Q: The target is mitochondrial methylmalonyl-CoA epimerase from Glomeromycetes.

Target sequence: MELVQEHPVWKLGRLNHVAIAVPDLEKSRNFYKNVMGAESVSEAVPQPEHGVYTVFVSLGNTKIELLGEYGDNSPIKNFLEKNKTGGIHHVCIEVDNVSSAVQDLTKRGIRSLDPKPKIGAHGKPVVFLHPKDCGGVLLELEQA

Starting minibinder: KLTEEQIKDLLEDLDDFDDIVFIFDIIRPNSDGPSYKQIKYRYEELGDDKEAFIAWLVEEANR

Predicted complex (target, then binder):
């Protein structure tokens, strides 16, 4: 029996955000700002290269990322057709080195949905991991 | 860019139609691909044949 695992060449960091896709971004923004009383709720920011608008609700050491459709072919369009009132889309966790994490995770049988890291909405390298390999959750890894 | 074999491998072990569409939307390179209604219509047109459906999706992802 092997008692010591090979040390990872990467480290898991903090929860960066929980992304929630919603059919009415301003209504959801208002809910967090005015009903829940969140102290910091951003304006809706277009992310045309990602086909979404984003709103960030800061909760201290993490944030909620609200996603609204941008354009006719948003990647959340079909999600919202299925989930007409919205729902949690993905969870984003920071890592110290996305390329090393993906390389190691691939050796461990965890599939990446991206052939190589891409630049995400925060200007940082990101990858998505296959939810079937991650307990049914769409996981995003983002470079800290 | 994912190869056709890689795309197939990412989709083929998903059993639920909506899970397949969810992953397809994340991995496809084009922003003007088929809508949910078009994808659902194609699946029904193929007689709910998962293998044929995934083959079609692989083709769409590489258009």
């Amino acid at each position: 029996m092997e008692l010591v695992q090979e040390h990872p060449v990467w480290k898991l960091g903090r929860l960066n955000h929980v992304a929630i896709a919603v059919p009415d971004l301003e209504k959801s923004r208002n809910f967090y700002k005015n009903v829940m009383g969140a102290e910091s709720v951003s304006e809706a920011v277009p992310q045309p290269e990602h086909g979404v608008y984003t709103v960030f609700v800061s909760l201290g050491n993490t944030k909620i990322e609200l996603l609204g459709e941008y354009g006719d072919n948003s990647p959340i369009k079909n999600f919202l057709e299925k989930n007409k009132t919205g729902g949690i889309h993905h969870v984003c966790i920071e890592v110290d080195n996305v390329s090393s994490a993906v390389q190691d995770l691939t050796k461990r049988g965890i599939r990446s949905l991206d052939p190589k890291p891409k630049i995400g909405a925060h200007g940082k390298p990101v990858v998505f991991l296959h939810p079937k390999d991650c307990g049914g959750v769409l996981l995003e890894l983002e470079q800290a | 860019k994912l190869t056709e074999e890689q795309i197939k491998d990412l989709l083929e072990d998903l059993d639920d139609f909506d899970d397949i569409v969810f992953i397809f939307d994340i991995i496809r390179p084009n922003s003007d691909g088929p809508s949910y209604k078009q994808i659902k219509y194609r699946y029904e047109e193929l007689g709910d044949d998962k293998e044929a459906f995934i083959a079609w999706l692989v083709e769409e992802a590489n258009r």

A: Every structure and binding effect discussed here is computed, not measured.

Q: What do the binder changes D9H, L10Y, G33S and S35Q do together?

A: D9 makes a backbone hydrogen bond to target R111, L10 rests against R111, L113 and H130, and the other two only graze the target. Predicted affinity falls. Y10 gains a hydrogen bond to the target's S112 backbone, but positions 9 and 10 largely lose R111, which may be the cost.

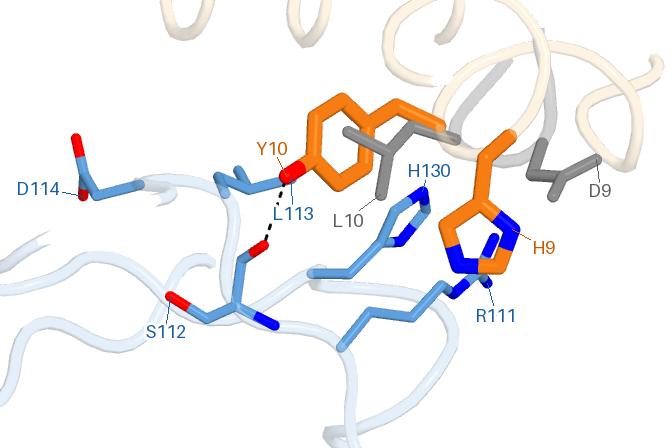
L10Y and D9H near target R111, S112 and H130, with old side chains gray, new ones orange and target residues blue. Only one of the repeated predictions is pictured each time, with dashes for its possible hydrogen bonds; the text counts only contacts that most of the models share.

Q: What about F22M?

A: F22, in the binder's second helix, sits against target F79, H89 and L138. This variant is a poorer predicted binder. Methionine keeps only F79, suggesting that the broad ring is needed to span the patch.

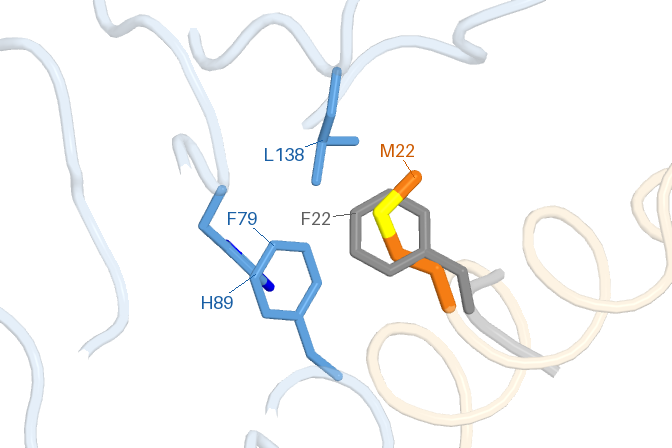
F22M beside target F79, H89 and L138.

Q: And F22D with S31F?

A: Besides that same ring, this replaces a loop serine with a backbone hydrogen bond to target N73. The pair is predicted to bind more weakly. F31 keeps the bond and adds target H50 and P75, while D22 leaves the largely hydrophobic patch for a salt bridge with target K82. Losing the ring probably outweighs these gains.

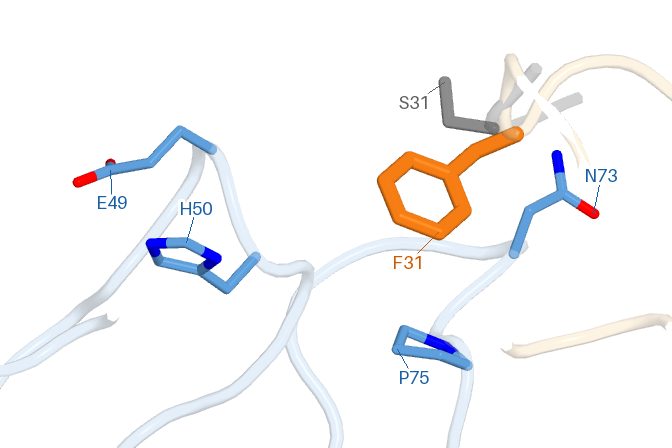
S31F near target H50, N73 and P75.

Q: How do L2F, D9N, D25F and D48G fare?

A: L2, in the opening loop, touches target P115. D9 and D25 hydrogen-bond to target R111 and N78 respectively, and D48 has no lasting contact. Predicted affinity rises, and this becomes the parent sequence. F2 covers target L113, D114 and P115, N9 keeps its backbone bond, F25 moves to target P75, and binder D19 gains a salt bridge with target K82. Broader nonpolar contact may help, though no single change can be credited.

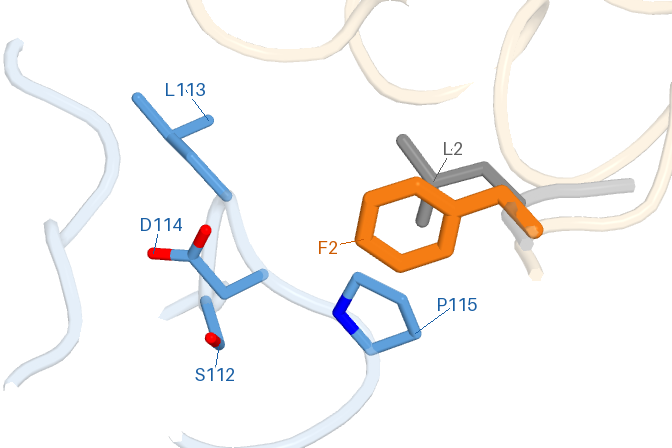
L2F beside target L113, D114 and P115.

Q: What happens with F2M, V21H, G33I and Y36R?

A: F2 covers the stretch just described. V21 touches target N78, G33 grazes N73, and Y36, in the third helix, lies against K77, N78 and E81. Predicted affinity falls sharply. The binder cannot be placed reliably on the target, so there are no new contacts to interpret.

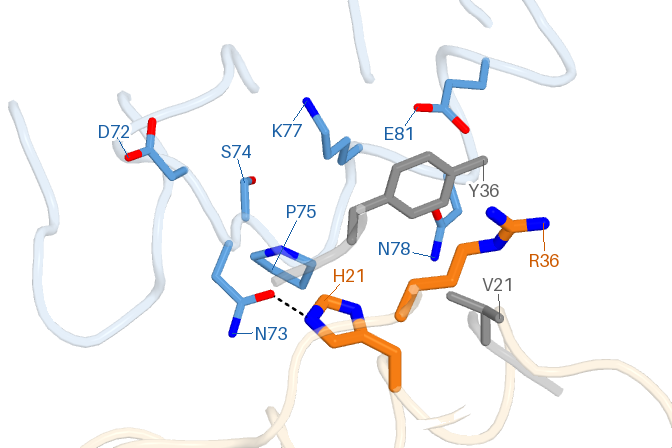
Y36R and V21H, with target K77, N78 and E81.

Q: And D19N by itself?

A: D19, in the second helix, pairs with target K82. The variant is predicted to bind more weakly. Asparagine is similar in size but neutral, and it holds no stable contact, so the charge appears to matter.

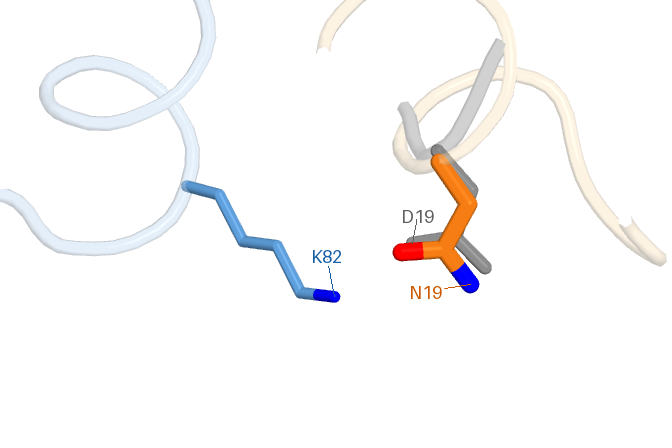
D19N near target K82.

Q: What does D18Y do next door?

A: D18 touches target K82 and makes a backbone hydrogen bond to N78. The result is a better predicted binder, and the change is carried forward. Tyrosine keeps both contacts and adds target E81, plausibly because its ring can lie along the carbon stems of these long charged side chains.

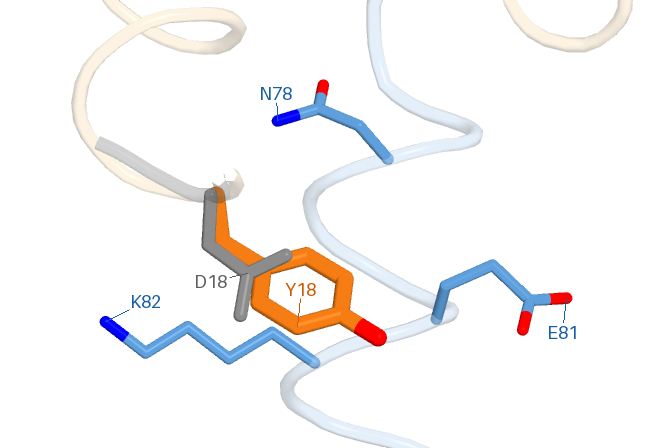
D18Y beside target N78, E81 and K82.

Q: What about F2Y with Y18G?

A: F2 lies across target L113 to P115, and Y18 against target E81 and K82. This is a far poorer predicted binder. Y2 retains only P115, and G18 merely brushes target N78. Binder F22 also loses target F79, and binder D15 its salt bridge to target K132. Reduced packing at both changed sites is a likely cause.

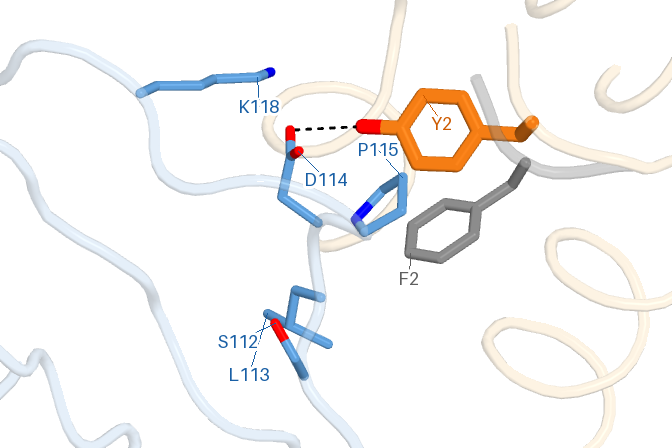
F2Y near target L113, D114 and P115.

Q: And K1G with S31F?

A: K1 only grazes target P115, and S31 by now has no lasting contact. The variant is predicted to bind more tightly and becomes the parent sequence. The contacts do not explain why: neither new residue adds any, and binder N9 loses its bond to target R111.

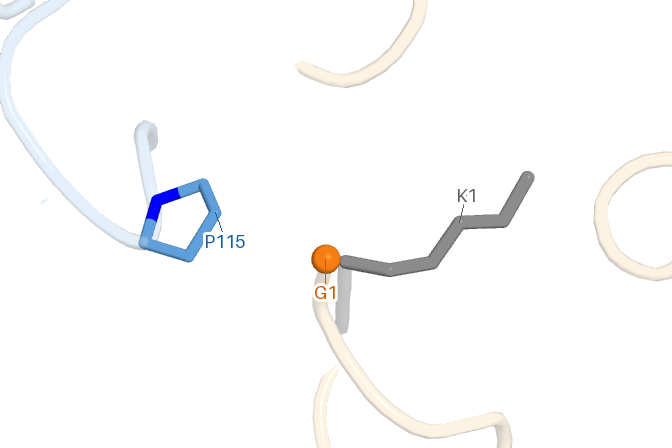
K1G near target P115.

Q: How does F2W compare?

A: F2 still rests on target L113, D114 and P115. Predicted affinity falls steeply, even though tryptophan touches all three and adds a hydrogen bond to the L113 backbone. The larger ring may fit less comfortably, but the contacts give no clear reason.

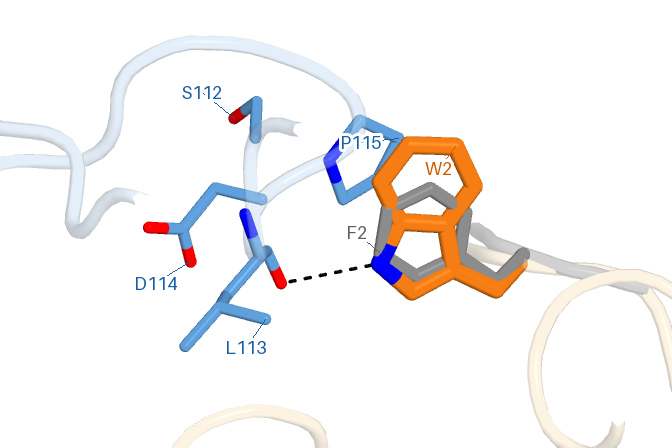
F2W beside target L113, D114 and P115.

Q: What do Q38R and A52K do?

A: These positions, in the binder's third and fourth helices, have no stable contact with the target. Predicted affinity is essentially unchanged, and the parent sequence stays. Neither new side chain engages the target, which probably explains it.

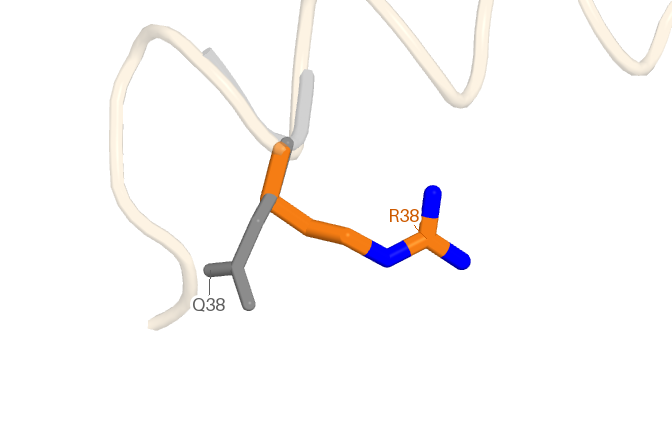
Q38R, with no target residue close enough to draw.

Q: What about L14Q, D15E, D19E and F22M?

A: Loop residue L14 touches target H130, D15 and D19 pair with target K132 and K82 respectively, and F22 covers its usual patch. The variant is predicted to bind much more weakly. Q14 hydrogen-bonds to H130 and E15 keeps its salt bridge, but E19 loses its own and M22 slips off the patch. Both losses echo earlier single changes, so they probably contribute.

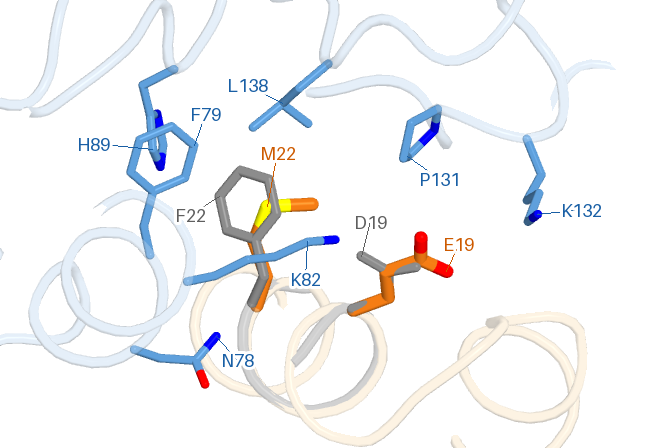
F22M and D19E, with target F79, K82, H89 and L138.

Q: And F22D with A52K?

A: F22 lies on target F79, H89 and L138, while A52 holds no contact. Predicted affinity falls. D22 hydrogen-bonds to target N78 and the F79 backbone and still touches F79, but loses H89 and L138. Polar bonds seem a poor substitute for the ring.

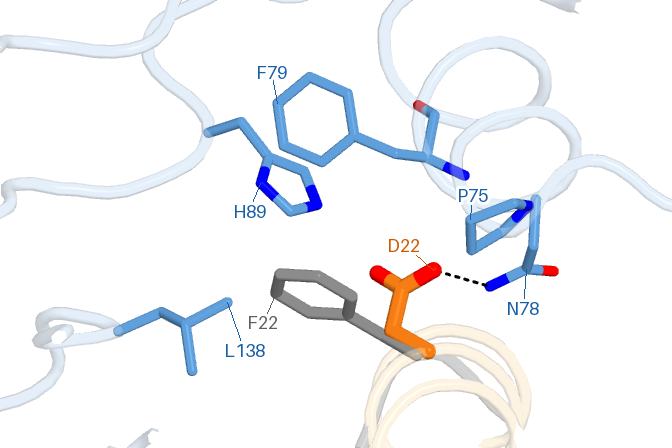
F22D near target N78, F79, H89 and L138.

Q: How do L10I, Y18F, F22D and Y36K fare?

A: L10 touches target R111, L113 and H130, Y18 touches E81 and K82, and F22 its patch. Y36 lies against target K77 and hydrogen-bonds to N78 and E81. This is a much poorer predicted binder. I10 loses R111, F18 rests only on N78, D22 shifts toward target P75 and N78, and K36 keeps K77 while bonding to the target's S74 backbone instead. The damage may be spread over several sites.

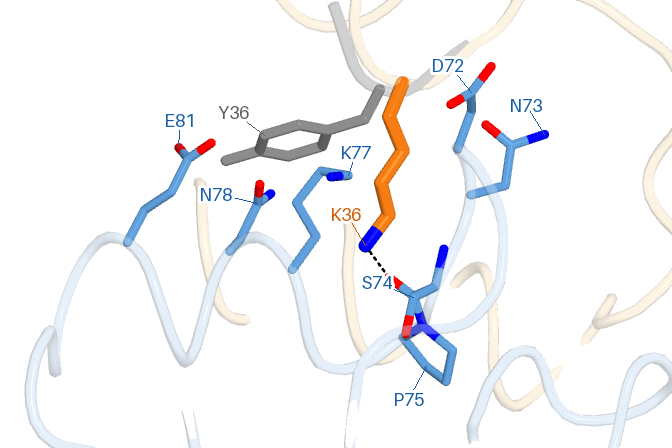
Y36K beside target S74, K77, N78 and E81.

Q: What happens with L14I and F17Y?

A: L14 touches target H130, and F17, in the second helix, grazes target N78. Predicted affinity falls a long way. Both contacts persist, but binder D15 loses target K132 and binder Y36 loses target E81. A shift in the binder's shape or seating could be responsible, arising from either change.

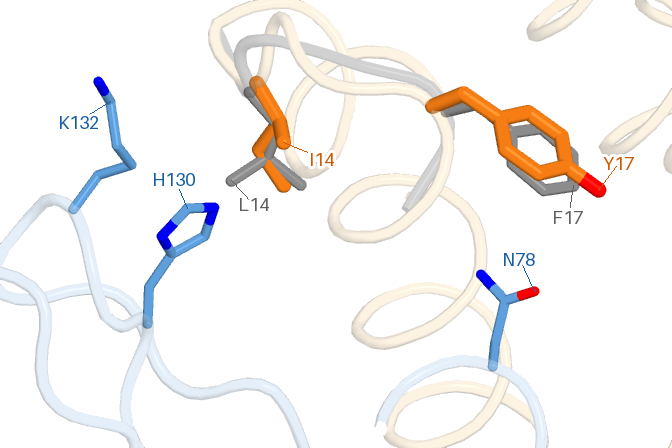
L14I and F17Y, with target N78, H130 and K132.

Q: And W56Y?

A: W56, in the fourth helix, has no lasting target contact. The variant is predicted to bind more weakly. Tyrosine has none either, so the contacts offer no explanation, though an effect on the binder's own fold is possible.

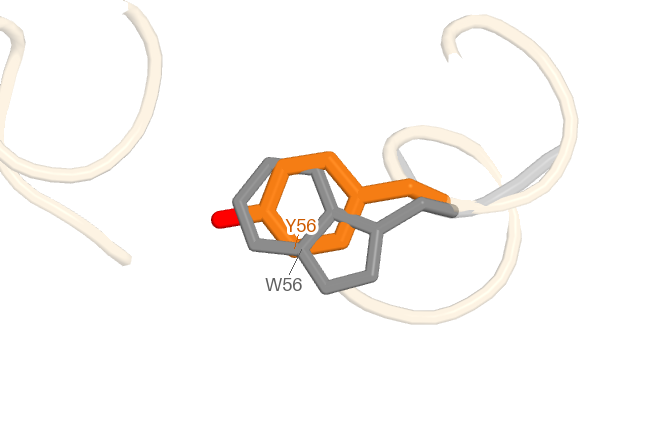
W56Y, with no target residue close enough to draw.

Q: What about N30K with G33K?

A: Neither loop residue holds on to the target. Predicted affinity stays about level, and the parent sequence is kept. The lysines find no stable partners, and contacts gained elsewhere, including binder F31 with target H50 and N73, apparently add little.

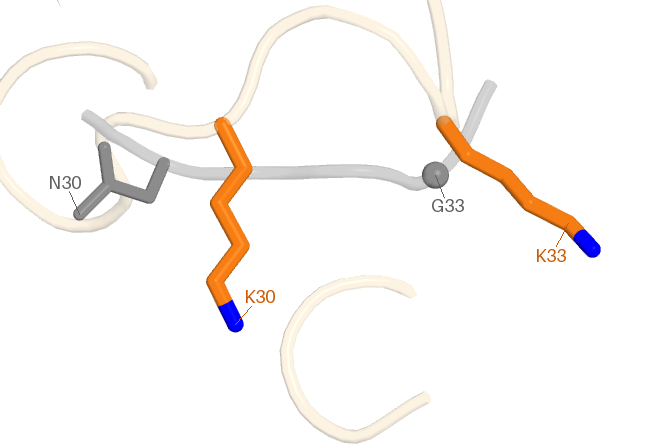
N30K and G33K, with no target residue close enough to draw.

Q: Which design is best overall?

A: The one carrying K1G, L2F, D9N, D18Y, D25F, S31F and D48G. It is a far better predicted binder than the start, with a confidently modelled interface.

Its sequence: GFTEEQIKNLLEDLDDFYDIVFIFFIIRPNFDGPSYKQIKYRYEELGGDKEAFIAWLVEEANR

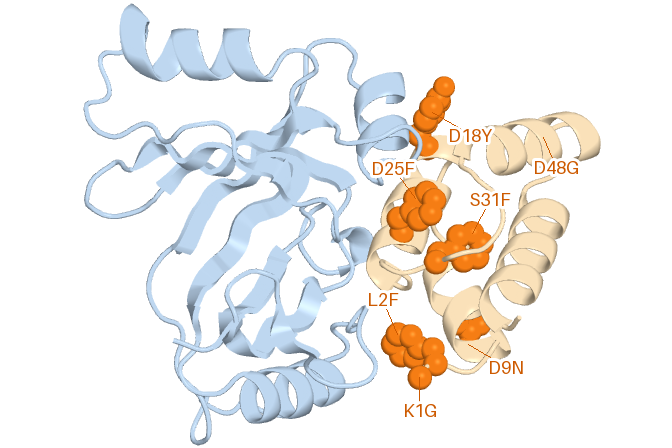
The final complex, with the target pale blue, the binder pale orange and side chains that differ from the start as orange spheres.

Q: So what does this target want from a binder?

A: The predictions favor a hydrophobic helix face, with binder F22 against target F79, H89 and L138. Binder I23, I26 and I27 extend that face around target L113, though no variant tests them. Aromatic rings suit the flanks: phenylalanine at position 2 over target L113 to P115, and tyrosine at 18 along target E81 and K82. Binder L10, L14, V21 and Y36 also look worth keeping, although they change only in combinations.

Around this core, the modelled interface pairs opposite charges: binder D13, D15 and D19 with target R111, K132 and K82 respectively, and binder K40 with target E81. Of these, only D19 is tested alone.

The predictions argue against methionine or aspartate at binder position 22, tryptophan at 2, a neutral amide at 19 and tyrosine at 56. They also suggest that new hydrogen bonds do not make up for lost aromatic packing here.